Reading a flavoprotein surface through a minibinder's side chains

The surface covered by this binder belongs to an archaeal flavoprotein and takes in one face of a helix, several neighbouring strands and the loops around them. It offers a mix of hydrophobic, polar and charged side chains. The binder was a 64-residue miniprotein that laid two helices against it. All structures and binding outcomes here are computed predictions, and none was measured in an experiment.

Target sequence: MTRKSTPHVVALCGSLRDESRTNVALESLLATARETGATTELVDLRSYELPSLHAVESEPPDADRLRATIADADSVALGTPNYHGSYAGSLKNALDYCRREEFAGTTVGLLEVAGGEFPGSAIDHLRTVSRTLHAWPLPTDLPSRTPTRRLPTRESPTKRSLNGFASSAATSSRTPAWRPIPRRSLEADD

Starting binder: SKEERYEAKRQKALRLMREILRLQEEFDDKREKGEDSEEVARELSRATRALFATIEEKVDIMEE

The predicted pose of the binder on its target:
């Protein structure tokens, strides 16, 4: 019988902007997690050297670092702005370097920050990606109302509401009987 | 005041995070044992949504 270890929460920040609200929100989330006893790691893609997948012959060292970081997580938060109704391309590229084995059994929270008038579209796309990585995207739809909230227009640096009101169909449904044993650190491939 | 509103959101975020981490542990345990985890998943989703909203509110207050 194993004792539950300290939870480890990893966040991936999809924004590469210097003044990234996505980064600030994720750092605040992780600080909150640490204050409650979790260990955390922020994957700030601005500090990762990840060429477009397959653009180089040898695998970049930061791809190994990214995969190891994800594999060590008990839960992952994916934070992204809304770019053209979807999530950031840098986040897609990072996820392209990941495999099912890093994400399998990991619960995934999806955070869309600084969006426009089309809340939830980036979350919907990320939910699909999370499922293909055999992760457990947490349901964002309980039987609840979507808040009618609009961000100020014209480059408001202000928040974009969390799209936690999306459909719960994104959770566990149709996830195979993947054992929810997070990749325990003692089982990490090394 | 700004400071009081910020602290209230910070405390709410801490409460929600504690609940989430407990629920995460319960969810993992039920899945490992093959037990029905659907209710825990719903609770986890609700708490996660509330946490994210609270985090955004906290950041908004900081930027005022």
């Amino acid at each position: 019988m194993t004792r539950k270890s300290t939870p480890h929460v990893v966040a991936l920040c999809g924004s590469l902007r210097d003044e990234s609200r996505t980064n600030v929100a994720l750092e605040s989330l992780l600080a909150t997690a640490r204050e409650t006893g979790a260990t955390t790691e922020l994957v700030d893609l601005r500090s990762y050297e990840l060429p477009s997948l397959h653009a180089v012959e040898s695998e970049p060292p930061d791809a190994d670092r990214l995969r190891a970081t994800i594999a060590d997580a008990d839960s992952v938060a994916l934070g992204t702005p809304n770019y053209h109704g979807s999530y950031a391309g840098s986040l897609k590229n990072a996820l392209d370097y990941c495999r099912r084995e890093e994400f399998a059994g990991t619960t995934v929270g999806l955070l869309e920050v600084a969006g426009g008038e089309f809340p939830g579209s980036a979350i919907d796309h990320l939910r699909t990606v999370s499922r293909t990585l055999h992760a457990w995207p947490l349901p964002t739809d309980l039987p609840s109302r979507t808040p009618t909230r609009r961000l100020p227009t014209r480059e408001s640096p202000t928040k974009r509401s969390l799209n936690g009101f999306a459909s719960s169909a994104a959770t566990s449904s149709r996830t195979p009987a993947w054992r929810p044993i997070p990749r325990r650190s003692l089982e990490a491939d090394d | 005041s700004k400071e009081e509103r910020y602290e209230a959101k910070r405390q709410k975020a801490l409460r929600l995070m504690r609940e989430i981490l407990r629920l995460q542990e319960e969810f993992d345990d039920k899945r490992e044992k093959g037990e029905d985890s659907e209710e825990v998943a719903r609770e986890l989703s609700r708490a996660t949504r509330a946490l994210f909203a609270t985090i955004e509110e906290k950041v908004d207050i900081m930027e005022e």

In the starting model, the binder's first helix ran from target E35 and T36 across to T107 and W136. Its second helix set L51, F52, I55 and V59 against the target helix, while binder D60 and E63 paired with target R21. Each variant was built on, and compared with, the best design up to that point, called the baseline.

D28K, in the first helix, was predicted to improve binding greatly. The aspartate had only grazed target P182. In a shifted pose, the lysine hydrogen-bonded to the backbone of target D74 and lay against W136. Its length probably suited this spot, offering a carbon chain to the aromatic ring and an amine to the backbone. Binder Q24 also gained a hydrogen bond to target S75, and binder F27 met W136. This variant became the baseline.

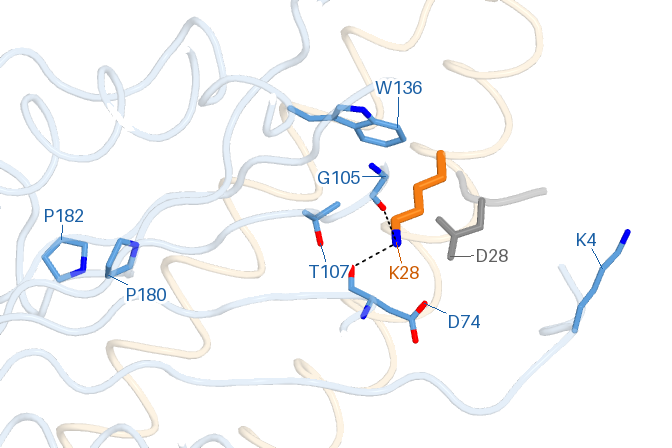
D28K near target D74, W136 and P182, with the old side chain in gray, the new one in orange and target residues in blue. Throughout, dashed lines are the polar contacts of just the one model drawn; the discussion ignores those that don't recur across predictions.

R18K left predicted binding about the same. The pose moved, but lysine rested on target T36 from the first helix just as arginine had, suggesting that either long side chain could supply that contact. The baseline kept R18.

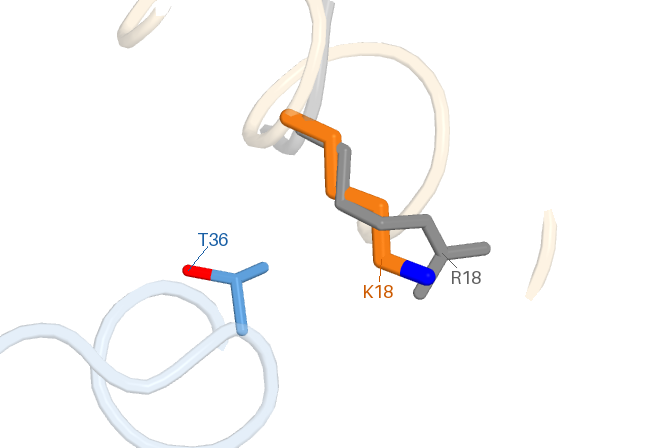
R18K beside target T36.

E26W made no appreciable difference to predicted binding. Neither residue at this first-helix position held a consistent contact with the target, so the large ring found no partner. A change of pose brought binder E56 against target L111, with no net benefit, and the mutation was dropped.

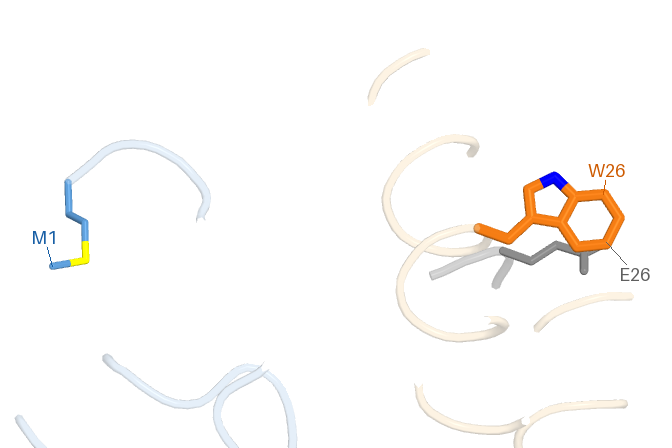
E26W shown with target M1.

With I55Q, in the second helix, binding was predicted to be severely impaired. Isoleucine had nestled against A25, S28 and L29 on the target helix, whereas glutamine formed a hydrogen bond to T32. The binder shifted, its V59 left target V24, and its D60 and E63 lost their salt bridges to target R21. The polar contact was apparently poor compensation for close hydrophobic packing. I55 stayed.

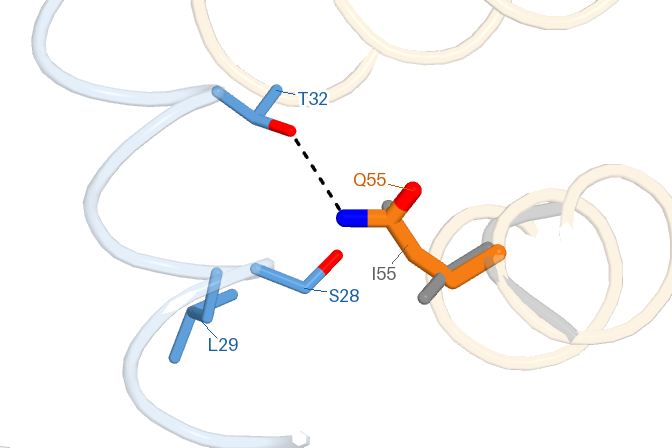
I55Q with target S28, L29 and T32, the old binder superimposed on the new pose.

One position along, E56T was also predicted to impair binding severely. The glutamate had made a backbone hydrogen bond with target R21 and a salt bridge with R183, but the threonine variant could not be placed reliably on the target. Threonine is short and branches next to the backbone, so it may have lacked reach or unsettled the helix. It was not kept.

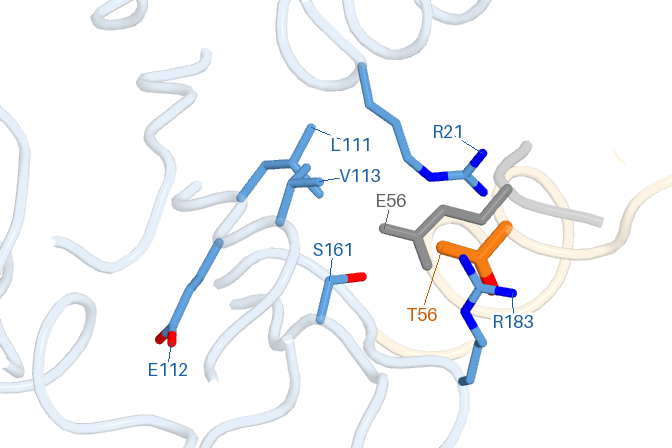
E56T overlaid on the earlier design's pose, with target R21, L111 and R183.

Predicted binding was essentially unchanged by L44V. Leucine, early in the second helix, had no lasting contact with the target, while valine touched target L138 after the binder moved. That added contact brought no clear gain, and the baseline retained leucine.

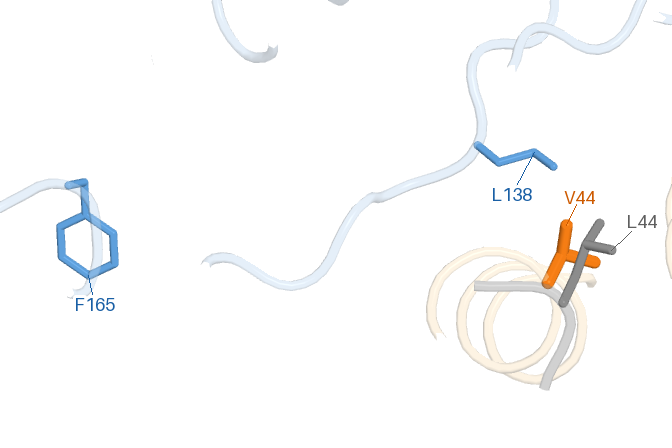
L44V with target L138 and F165.

Q24N was predicted to improve binding. From the first helix, glutamine had hydrogen-bonded to S75 and T107 on the target's strands. Asparagine, one carbon shorter, gave up S75 but kept the bond to T107 and also settled against that residue in an adjusted pose. The shorter amide may have fitted more snugly, with less flexibility to lose on binding. Q24N joined D28K in the baseline.

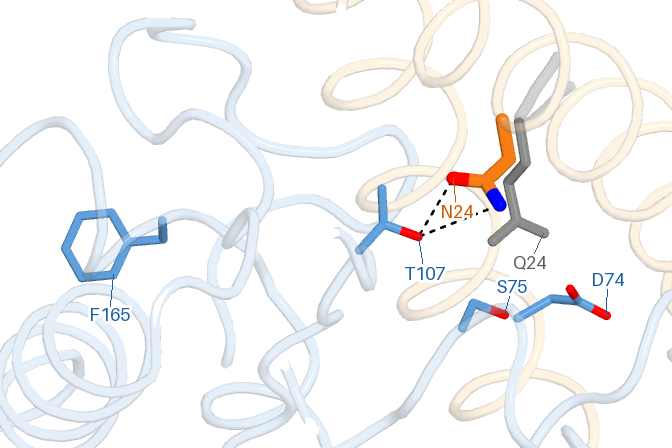
Q24N near target D74, S75 and T107.

The combination R10L+L21D+F52M was predicted to impair binding heavily and was discarded. In the baseline, binder R10 formed a salt bridge with target E35, L21 rested on target P7, and F52 covered target L29, G109 and L111. The variant had no dependable pose. Removing a charge pair, putting an acid at a hydrophobic contact and losing an aromatic ring could each have hurt, but their effects could not be separated.

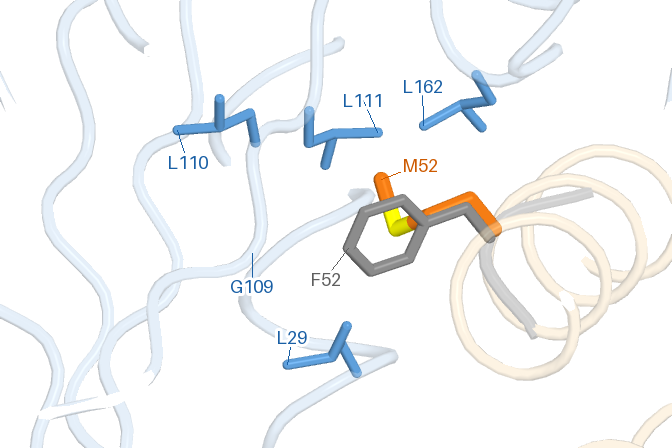
F52M overlaid on the earlier design's pose, with target L29, G109 and L111.

R49Q had little effect on predicted binding. This second-helix arginine only skimmed target P139, T140, L142 and P143, and after a shift the glutamine only brushed target L110. Exchanging such marginal contacts seemed to matter little, and R49 remained.

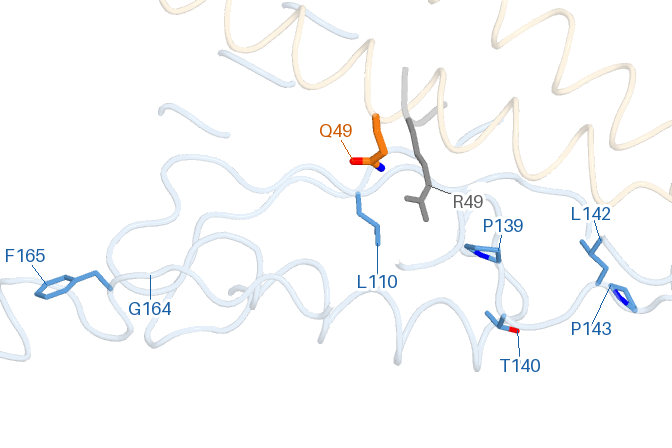
R49Q with target L110, P139, T140, L142 and P143.

For K12F+F52V+I55K, the prediction was greatly impaired binding. Binder K12 had no regular partner on the target, but F52 and I55 sat together around target L29, and no reliable arrangement emerged once they were replaced. Shrinking the ring and placing a charge in that hydrophobic patch were plausible causes, although no single mutation could be blamed. None was carried forward.

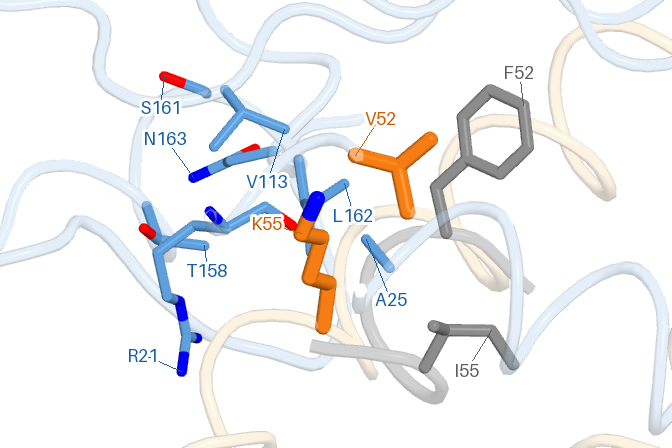
F52V+I55K overlaid on the earlier design's pose, with target R21, A25, V113 and L162.

M17S was roughly neutral for predicted binding. Methionine had stretched from the first helix across target L29, T32, A33 and T36. The much smaller serine touched only T36 and hydrogen-bonded to it, while binder L14 and L21 also closed onto T36. Those new contacts may have offset the lost packing. The baseline kept methionine.

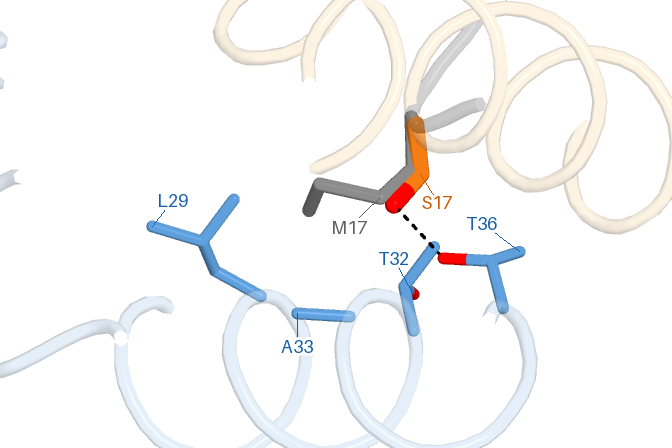
M17S facing target L29, T32, A33 and T36.

I55F was predicted to impair binding sharply. Isoleucine's fit against target A25, S28 and L29 gave way to a complex with no well-defined pose. Because phenylalanine is also hydrophobic, this result and I55Q together suggested that the site needed a particular size and shape as well as a nonpolar surface. Isoleucine was again retained.

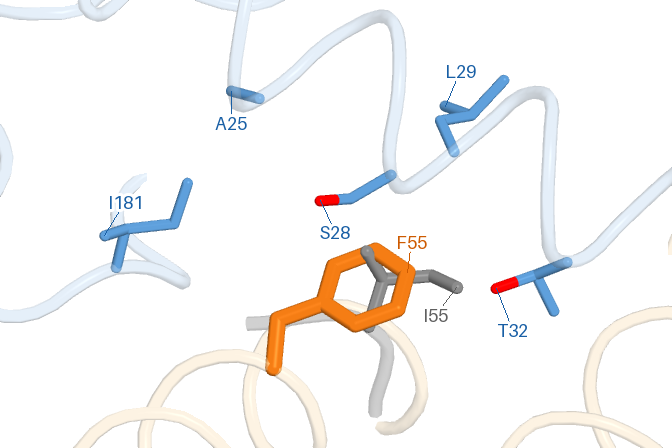
I55F with target A25, S28, L29 and T32.

A large impairment of binding was predicted for E57W, which was rejected. Neither side chain at this second-helix position engaged the target consistently. Even so, the pose changed: binder I55 lost target A25, K58 lost its hydrogen bond to target S28, and D60 lost its salt bridge to target R21. The contacts at position 57 did not explain why tryptophan had this effect.

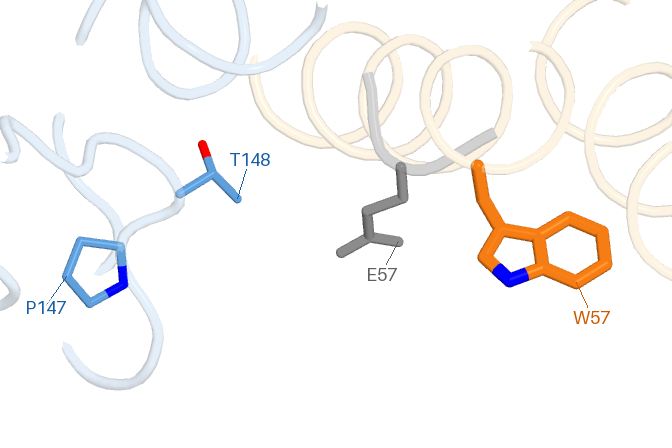
E57W shown with target P147 and T148.

L14T+R46E+V59E was predicted to impair binding. Leucine 14 had leaned on target T32 and E35, while threonine hydrogen-bonded to E35 and lay against E35 and T36. Position 46 had no stable contact in either form. At position 59, valine's packing with target V24 became a glancing touch between glutamate and S28. The shifted binder also lost I55's contact with target A25 and the salt bridges to target R21. A loosened end of the second helix may have been responsible, but the mutations were not tested separately. The baseline stood.

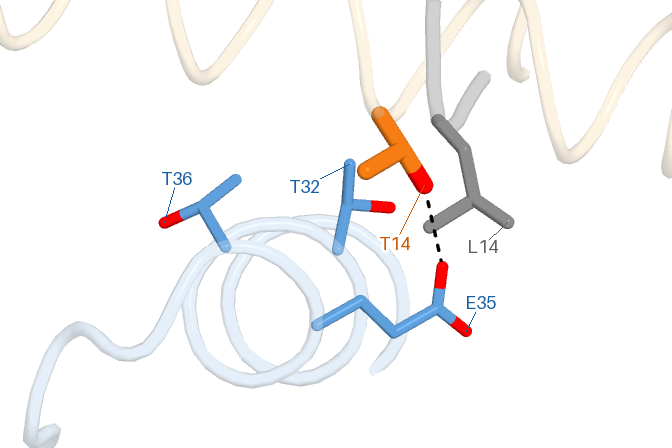
L14T beside target T32, E35 and T36.

With R42Y, predicted binding stayed about level. Although the pose moved, neither arginine nor tyrosine made a persistent target contact from this early part of the second helix. The mutation was not adopted.

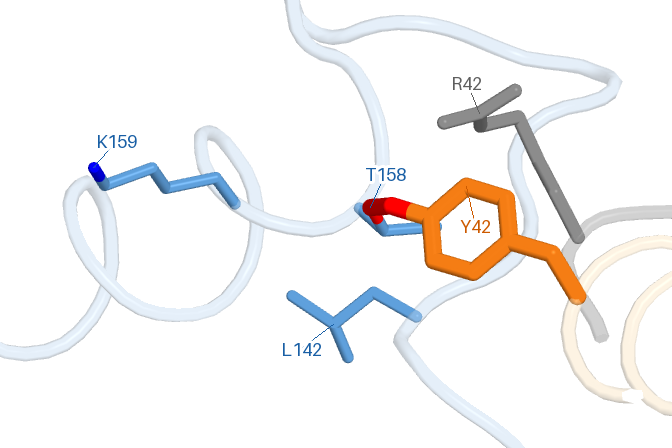
R42Y shown with target L142, T158 and K159.

F52L, on its own, was predicted to impair binding. Phenylalanine had spanned L29 on the target helix and G109 and L111 on a strand, whereas leucine reached only L111. The broad ring seemed able to bridge these parts of the target in a way the smaller hydrophobic side chain could not. F52 was kept.

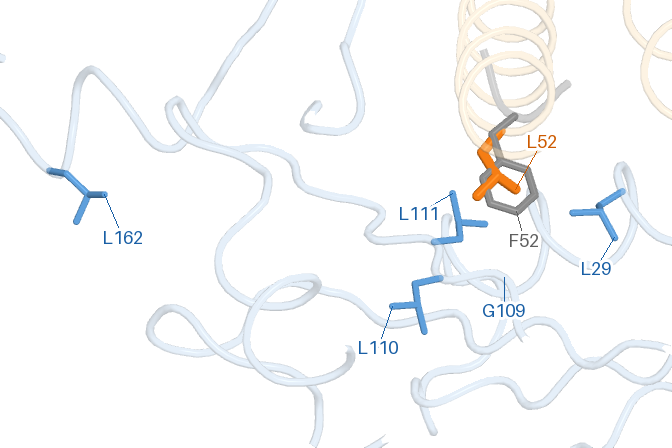
F52L among target L29, G109, L110 and L111.

Together, L14Q+I20V+E56L were predicted to improve binding. Glutamine 14 replaced leucine's contacts on target T32 and E35 with a hydrogen bond to E35 and packing against E35 and T36. Position 20 had no steady partner before or after. Glutamate 56 by now only brushed target R21, and in the new pose leucine lay against target L111 and R145. It may have extended the hydrophobic patch around binder F52, while glutamine offered a polar partner to E35. The gain could be assigned only to the set, and all three mutations entered the baseline.

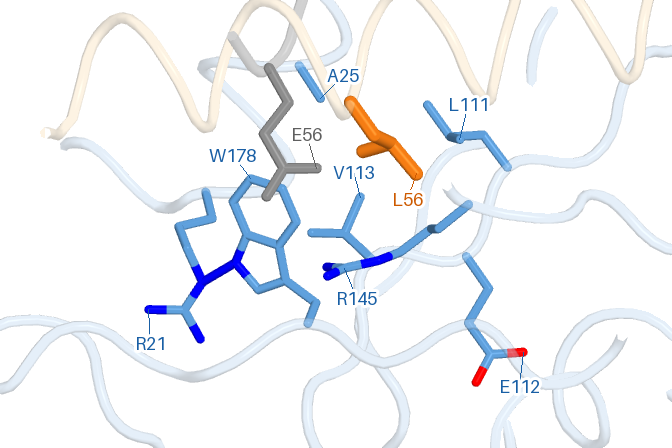
E56L near target R21, L111 and R145.

E32D produced no meaningful change in predicted binding. The pose shifted, but both acidic side chains, at the end of the first helix, lacked a sustained contact with the target. E32 stayed.

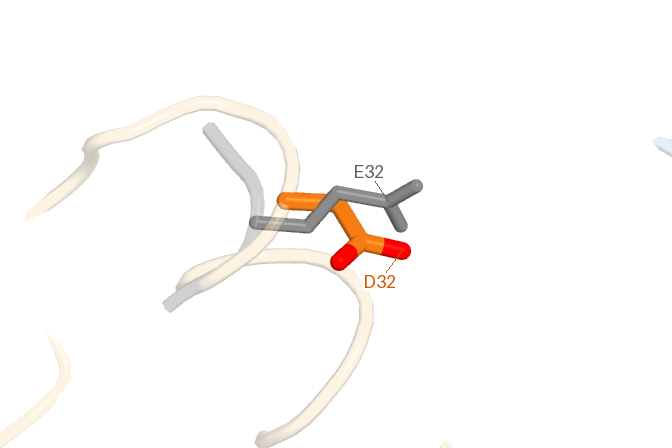
E32D, with no target residue near enough to be drawn.

The best design overall carried L14Q+I20V+Q24N+D28K+E56L. It was predicted to bind far better than the starting design, and its interface was modelled with confidence.

Final binder: SKEERYEAKRQKAQRLMREVLRLNEEFKDKREKGEDSEEVARELSRATRALFATILEKVDIMEE

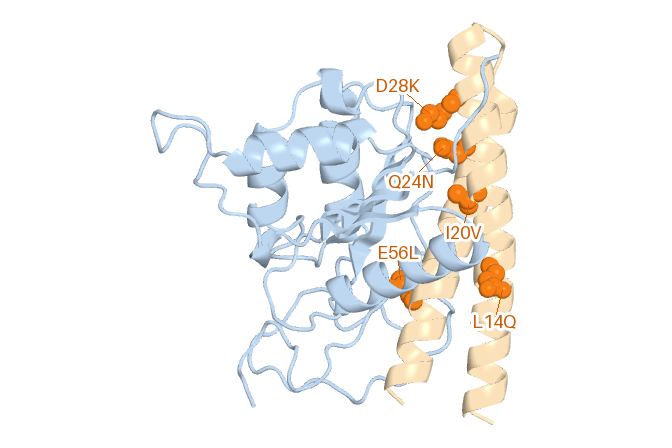
The whole final complex, with the target in pale blue, the binder in pale orange and side chains that differ from the start as orange spheres.

Against this target, the predictions favored a well-fitted hydrophobic centre on the binder's second helix. That meant phenylalanine at 52 to span target L29 and the G109 to L111 strand, and isoleucine at 55 against target A25, S28 and L29. In the best design, binder L51, L56 and V59 widened this patch, though their individual contributions were not isolated. Polar contacts bordered it, joining binder R49 to target D141, K58 to target S28 and D60 to target R145.

On the first helix, the predictions favored a short amide at 24 against target T107 and, most clearly, lysine over aspartate at 28. In the final model, that lysine formed a salt bridge with target D74 and hydrogen bonds to the D74 and G105 backbones, despite the nearby positive charge of target K4. Binder F27 and R31 covered target W136, and binder R10 and Q14 engaged target E35. Positions 17, 18, 44 and 49 tolerated the replacements tried.

The changes to avoid, by these predictions, were a polar or bulky aromatic residue at 55, a smaller side chain at 52, threonine at 56 and tryptophan at 57. Combinations that put a charge on the hydrophobic contacts at 21, 55 or 59 were also disfavored, and adding aromatic rings at positions without a target partner brought no predicted benefit.